# Editing a minibinder against a Nevskiaceae ComF family protein

Target, a ComF family protein from Nevskiaceae: MVDGWLDALFPAACAWCDAPGSDACPDCQAGLPWNDPACPGCARPQIHGERCGHCAAKPPAYDSAWTAFRLEVPVQQGIHRLKYQGRFIEAARLGRLLAPRLPSRPDLILPVPLHRWRLARRGYNQAGELARQLSRLTGIPSDPRAAVRHRPTPDQIGLSAVERRRNLRGAFLISRPLAGLHVALLDDVMTTGATLSELARACRAAGAARIEAWAVARTA

Starting minibinder: SSQEEIEEMFREAYRKLAKEYQEILDDYEKKKGKVSEKDKELFADASFAAADLLEQFEAMLNSDEPVDVEAAQMQVMDIVEALEFMEKLLQ

Here is the predicted structure of the unmutated complex.
Amino acid sequence: MVDGWLDALFPAACAWCDAPGSDACPDCQAGLPWNDPACPGCARPQIHGERCGHCAAKPPAYDSAWTAFRLEVPVQQGIHRLKYQGRFIEAARLGRLLAPRLPSRPDLILPVPLHRWRLARRGYNQAGELARQLSRLTGIPSDPRAAVRHRPTPDQIGLSAVERRRNLRGAFLISRPLAGLHVALLDDVMTTGATLSELARACRAAGAARIEAWAVARTA
Amino acid sequence: SSQEEIEEMFREAYRKLAKEYQEILDDYEKKKGKVSEKDKELFADASFAAADLLEQFEAMLNSDEPVDVEAAQMQVMDIVEALEFMEKLLQ
């Protein structure tokens, strides 16, 4: 009901060419940089969908990874808009593109929390808004408060890399039990996978049985 | 080569950003008596993020793999965002 009248006020238009009728018209959708085939372990683009040598040599902390896209034009612009401009419209567009292509049905979606300074700068967590849209479209619960980032204190300013590692107890704290759950961790972009691996380690320590890493796009 | 030139551009960007980070920390030390506790907390959070991003950028540039230009551009943008936020807190 609410979605129907919003659609009438804000009809779907192609995010790239502005043609009416869909979030990605057929011509633009055919040209989107879909990330398939890809490594199931880290989502790196692959000629075949086999686990890549990087994952064999240095497995990430999550059990599998998926992104809808490679990080290329025009997807870069959609992610930029999600971060800085039209949070509801852009998150809804990306959610509608991602939802039918999700690789599994986890028990819970956990968006990667922003650093406090970025939340203060941006006013919202873009991964959190995307997770909310995916939750509404799929019925999979999301919990934007399950994970928080460690907050350094002012007396820790200027510490060396070694001192920072010694003083941190981990990048993330999990504030709820995850015992036995299949969780999907969601971010907007996956680069090295380091952020998602750190969050996965925290979720594993909280009892998660299966952990997937999801993002809109991945770099090569 | 073109790839080698691109990588040297990013190494120069890294050196400039690392220097700017240290200059902002030095400026913080001079100005911290005028910075509110809330802003000190935000500065600390941004400074840890900037330091970690700089370490990740250095690791990317020292890797045996060719630098992925789009990943490096995003890294630079993330560092700049953190440094600009830190500077604004000291104005």

All structures here were modeled rather than measured, so every effect on binding is a prediction.

## Design 1: K40F, E41A, D45E, F48L

Together, K40F, E41A, D45E and F48L were predicted to weaken binding relative to the start. On the binder's second helix, Ala41 lost the salt bridge to target Arg116, although Glu45 formed one instead. Phe40 only grazed target Pro154, and Leu48 fell short of target Leu168. Thinner packing may have outweighed the new charge pair.

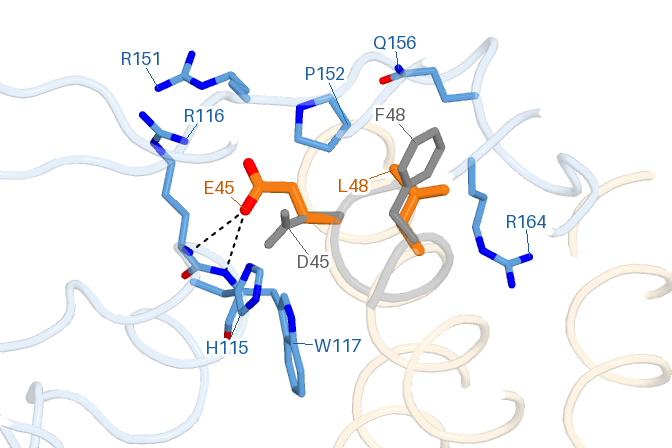
D45E and F48L near target Arg116, Trp117, Pro152 and Arg164, with old side chains gray, new ones orange and target residues blue. Each close-up shows one of several predicted models, with close polar atoms joined by dashes; the description keeps to bonds found in a majority of the models.

## Design 2: F85W

F85W, on the third helix, ranked worse than the start. Tryptophan lay against target Trp117 and Arg121 just as phenylalanine had. The larger ring found no new partner, but the contacts did not explain the decline.

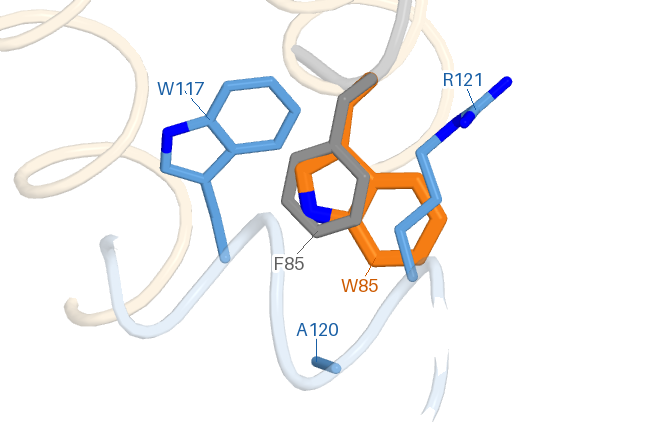
F85W beside target Trp117, Ala120 and Arg121.

## Design 3: E41R, F48H, E70Q, E81S

The design with E41R, F48H, E70Q and E81S was expected to be a weaker binder. Binder Glu41 had paired with target Arg116, and Glu81 with target Arg118, Arg121 and Arg122. All these salt bridges disappeared, and His48 lost target Leu168. Gln70 gained a hydrogen bond to the backbone of target Leu71, but stripping acids from so basic a surface probably cost more.

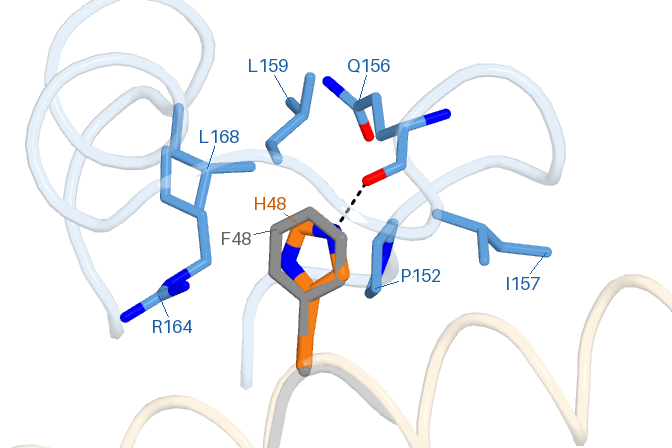
F48H among target Pro152, Gln156, Arg164 and Leu168.

## Design 4: A51G

A51G left the ranking essentially unchanged. The alanine methyl on the second helix had rested against target Arg164, whereas glycine made a backbone hydrogen bond to it, perhaps an even trade.

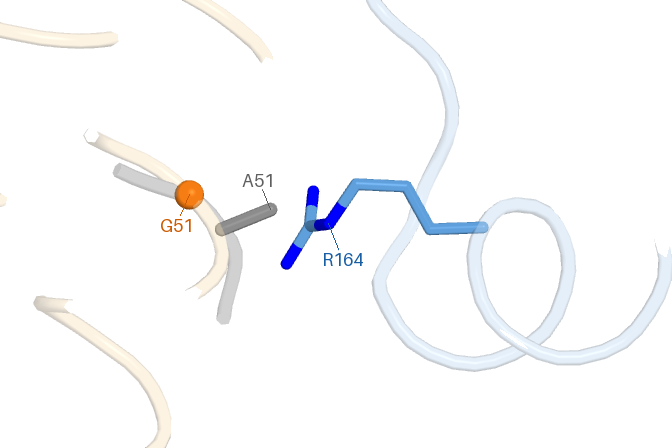
A51G next to target Arg164.

## Design 5: K38R

K38R was predicted neither to help nor to hurt. The lysine, on the second helix, had scarcely reached target Arg116. Arginine kept a like charge nearby and offered no complementary interaction.

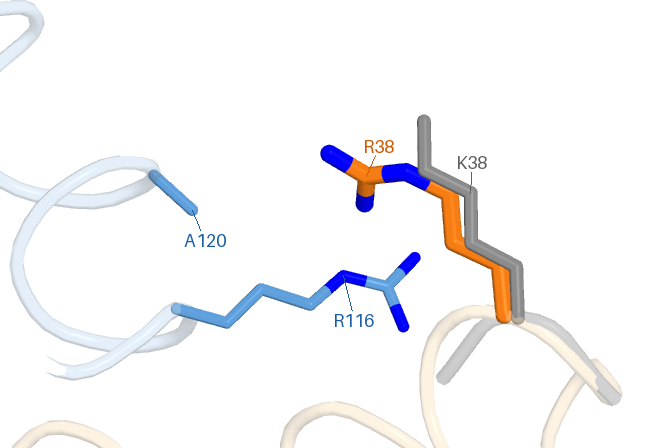
K38R near target Arg116 and Ala120.

## Design 6: E81Q, A82Y

E81Q with A82Y ranked far worse, and the complex could not be modeled reliably. On the third helix, Glu81 had bonded to target Tyr84 and the neighboring arginines, while Ala82 sat against target Trp117. Loss of the charge, crowding by tyrosine, or both could have been responsible.

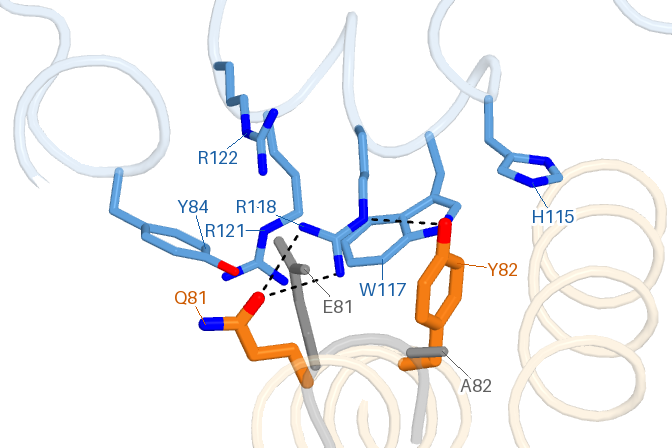
E81Q and A82Y with target Tyr84, Trp117, Arg118, Arg121 and Arg122.

## Design 7: D45S, M77Q

With D45S and M77Q, predicted binding held level, and the start remained the running best. Binder Ser45 kept the aspartate's hydrogen bonds to the backbone of target Arg116 and Trp117, despite packing less widely. A hydroxyl apparently sufficed for this job. Neither side chain at binder position 77 made lasting target contact.

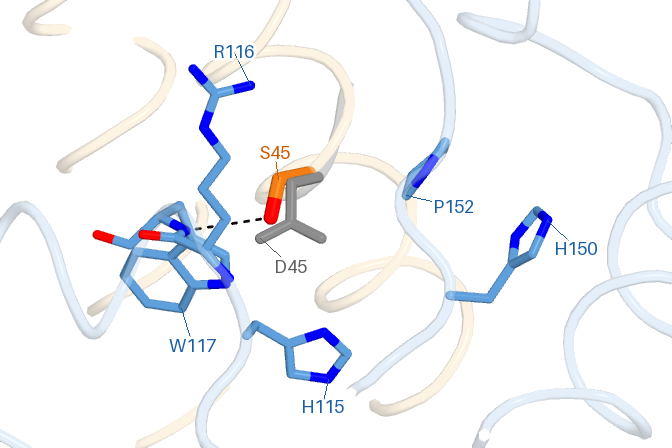
D45S beside target Arg116, Trp117 and Pro152.

## Design 8: A49D, E55D

A49D and E55D were predicted to strengthen binding, and both were carried forward in the new running best. On the second helix, Ala49 had simply touched target His115 and Trp117. Aspartate kept that packing, hydrogen-bonded to both and formed a salt bridge with target Arg118. The shorter Asp55 held target Arg164 but let go of Arg165.

Asp49 seemed the likelier source of the gain, since a carboxylate suits a site lined with hydrogen-bond donors and positive charge, but neither edit was tried alone.

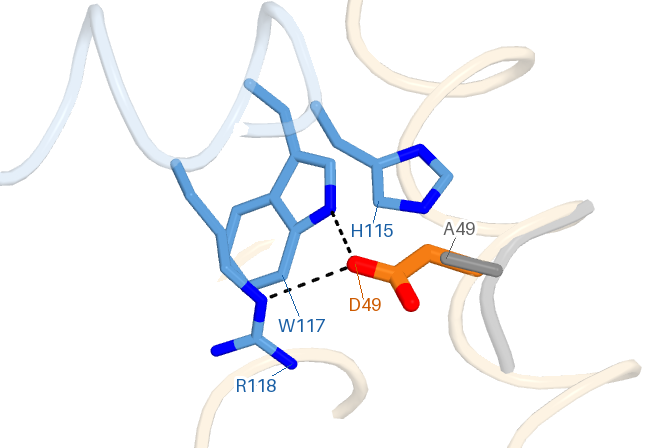
A49D among target His115, Trp117 and Arg118.

## Design 9: D45S

D45S alone ranked about even with the new running best and was not kept. Serine again preserved the bonds to the backbone of target Arg116 and Trp117 while giving up packing against Arg116 and Pro152. The charge at binder position 45 thus appeared dispensable.

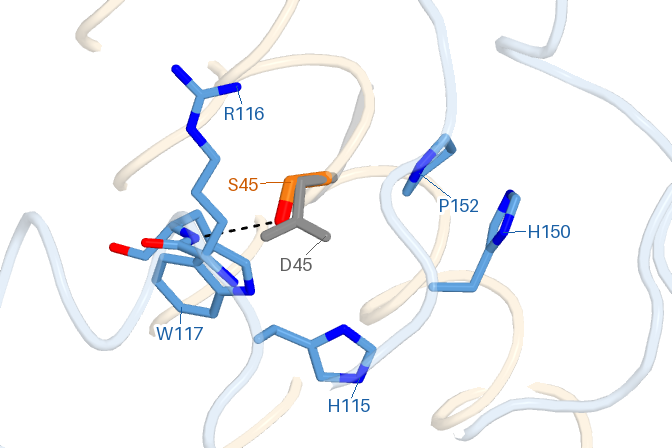
D45S near target His115, Arg116, Trp117 and Pro152.

## Design 10: R11K, D45E, F48N, D55E

The combination of R11K, D45E, F48N and D55E was expected to hurt. Binder Phe48 had spanned target Pro152, Gln156, Leu159 and Arg164, whereas asparagine reached only Arg164. Glu45 lost the hydrogen bond to the backbone of target Arg116. These losses plausibly outweighed the restored bridge from Glu55 to target Arg165. Binder position 11 lay outside the interface.

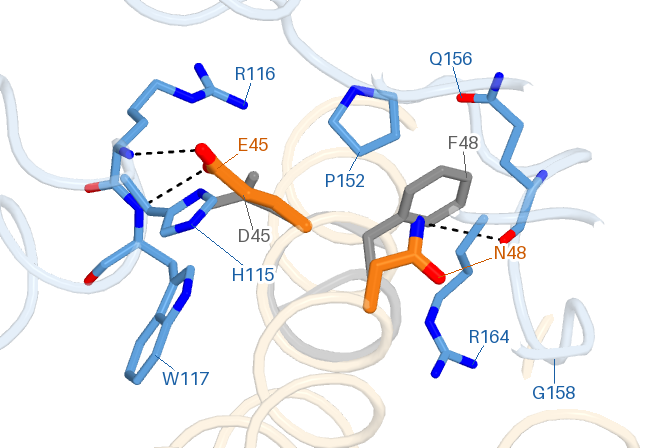
D45E and F48N with target Arg116, Trp117, Pro152, Gln156 and Arg164.

## Design 11: E37D, F43R, A51G, F85M

E37D, F43R, A51G and F85M together were predicted to weaken binding greatly. Binder Phe43 had covered target Ile157, which arginine hardly reached, and the bridge from binder Asp52 to target Arg164 also vanished. Met85 still met target Trp117, position 37 was peripheral, and A51G had earlier been neutral. Placing a charge opposite a hydrophobic side chain was therefore a plausible cause, though not an isolated one.

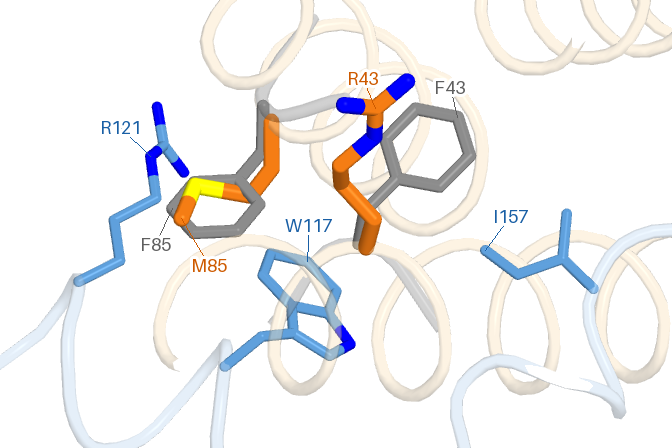
F85M and F43R with target Trp117, Arg121 and Ile157.

## Design 12: D68W, A82F

Pairing D68W with A82F gave a design that ranked far worse and had no dependable binding arrangement. Binder Asp68, in a loop, had only brushed target Thr219 and Ala220. Ala82 had lain directly against target Trp117, so a ring there may have held the surfaces apart, although the bulky loop edit could also have contributed.

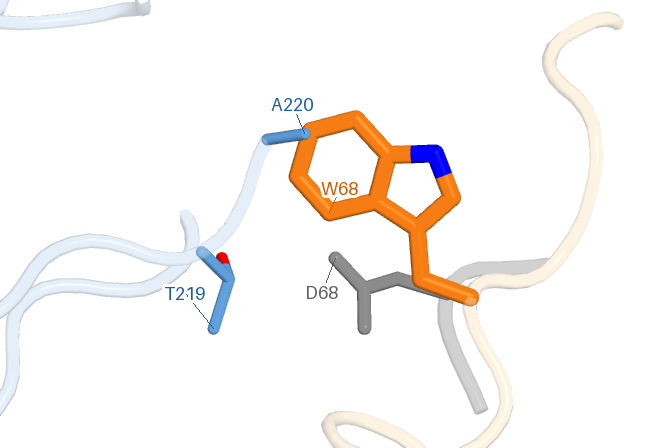
D68W near target Thr219 and Ala220, with the variant laid onto the earlier design's pose.

## Design 13: S47E, A82L

A much weaker binder was expected from S47E and A82L. The model was too uncertain to assign new contacts. Binder Ser47 had been at the edge of target Ile157, an unpromising neighbor for a charge. Yet this was also the third design to enlarge Ala82 and fare badly, which suggested little room beside target Trp117.

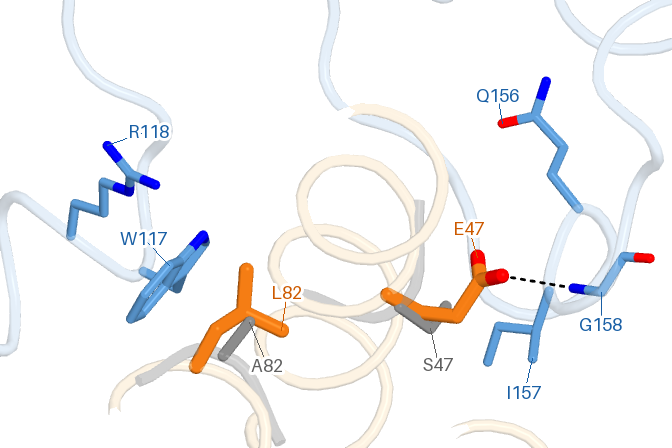
S47E and A82L with target Trp117, Arg118 and Ile157.

## Design 14: E70Q

On its own, E70Q ranked better and joined the running best. Glu70, on the third helix, had merely leaned on target Gln76. Glutamine hydrogen-bonded to that residue and to the backbone of target Leu71, and also packed against the leucine. An amide can donate hydrogen bonds where a carboxylate only accepts them, which probably suited this uncharged patch. In design 3, the accompanying edits had presumably masked the benefit.

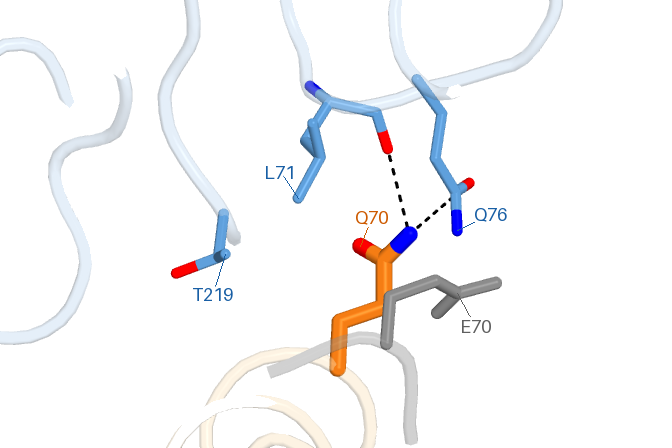
E70Q beside target Leu71, Gln76 and Thr219.

## Design 15: D45S, F85Y

D45S with F85Y made no appreciable difference to predicted binding, so the running best stood. Ser45 once more held the backbone of target Arg116 and Trp117. Tyr85 met target Trp117 and Arg121 as phenylalanine had, its hydroxyl adding no bond to the target.

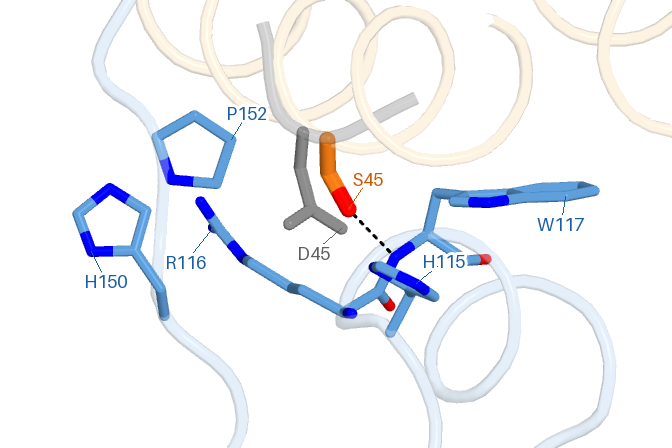
D45S alongside target His115, Arg116 and Trp117.

## Design 16: F43Q, S47V, A71D, M74N

The set F43Q, S47V, A71D and M74N ranked far worse, leaving the binder's placement unresolved. Previously, binder Phe43 had rested on target Ile157, Ala71 on target Thr191, and Met74 on target Val189 and Thr191. Making all three polar probably removed useful nonpolar packing, since burying polar groups without partners is costly. The share of each edit, including S47V, was unknown.

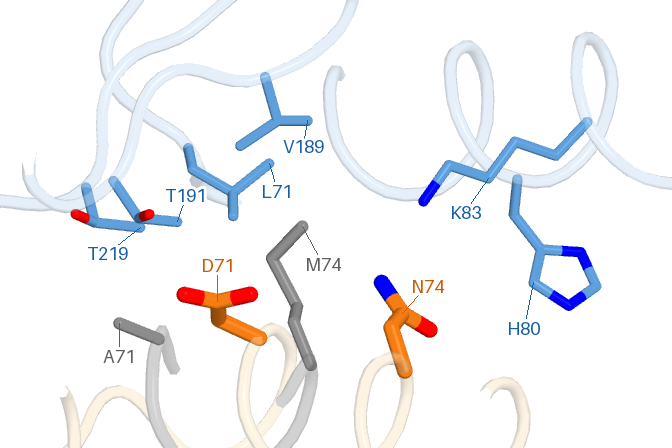
M74N and A71D near target Leu71, Val189, Thr191 and Thr219.

## Design 17: E41D, L42Y, M77Q, F85Y

E41D, L42Y, M77Q and F85Y were together expected to help, and all four entered the running best. On the second helix, Tyr42 kept the leucine's contacts with target Arg116 and Trp117 and extended to Ala120. Asp41 gave up the salt bridge to target Arg116, Gln77 just grazed target Tyr84, and Tyr85 retained Trp117 but not Arg121. Target His115 switched its hydrogen bond from binder Asp49 to Asp45.

Because M77Q and F85Y had appeared in neutral designs, the broader packing of Tyr42 was a reasonable explanation, but no design tested it alone.

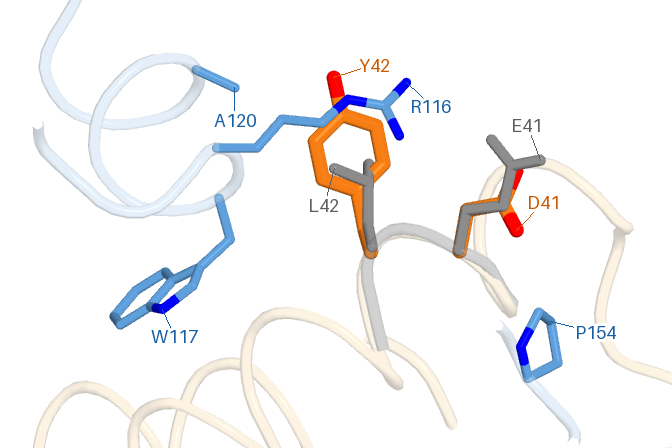
L42Y and E41D with target Arg116, Trp117, Ala120 and Pro154.

## Design 18: D52S, M74N

D52S and M74N were predicted to weaken binding and were dropped. Ser52 could not maintain the salt bridge to target Arg164. Met74 had reached across target Leu71, Val189 and Thr191, whereas the short, polar asparagine made only glancing contact. Nearby, binder Gln70 lost its bond to the backbone of target Leu71. Either edit could have accounted for the decline.

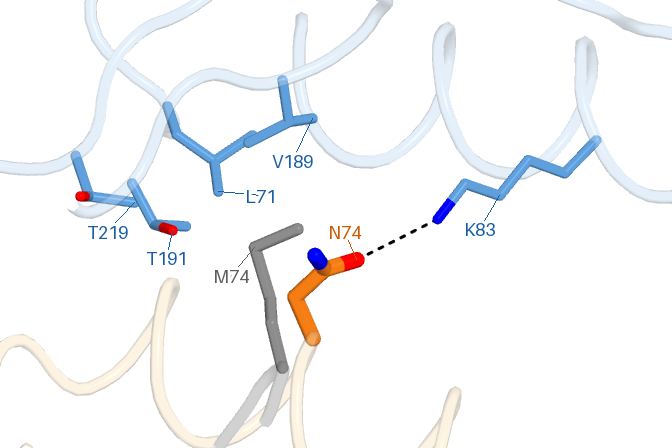
M74N among target Leu71, Lys83, Val189 and Thr191.

## The final design: E41D, L42Y, A49D, E55D, E70Q, M77Q, F85Y

Design 17 was the best overall. It ranked far better than the start, and its interface was predicted with confidence.

Final sequence: SSQEEIEEMFREAYRKLAKEYQEILDDYEKKKGKVSEKDKDYFADASFDAADLLDQFEAMLNSDEPVDVQAAQMQVQDIVEALEYMEKLLQ

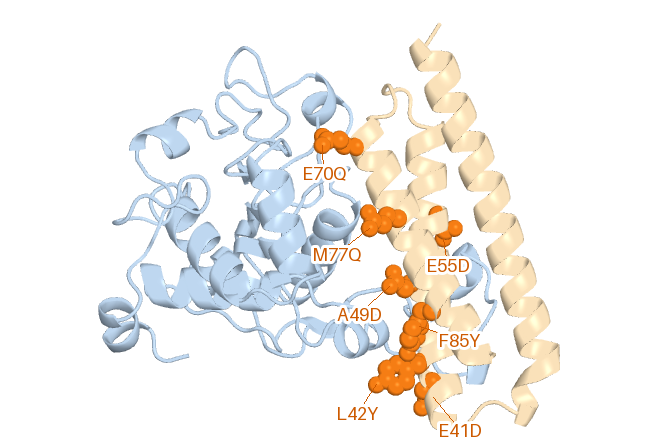
The final complex, with the target pale blue, the binder pale orange and side chains that differ from the start as orange spheres.

## What the target wanted from a binder

The predictions favored acids facing the target's arginines: binder Asp49 and Glu81 at target Arg118, and Asp52 and Asp55 at target Arg164. Charge was not needed everywhere. Binder position 45 held the target backbone with either aspartate or serine, and position 70 did better as a neutral amide beside target Leu71.

They also favored close packing around target Trp117, with aromatic rings at binder positions 42 and 85 and a small alanine at 82. Elsewhere, binder Phe43 covered target Ile157, Phe48 lay across target Pro152, Gln156 and Arg164, and Ala71 and Met74 met the patch around target Thr191.

The changes to avoid were tryptophan at binder position 85, larger residues at 82, loss of the acids at 52 and 81, smaller side chains at 48, and polar replacements at 43, 71 and 74. Only the first was tested alone, and the rest were inferred from designs that carried several edits.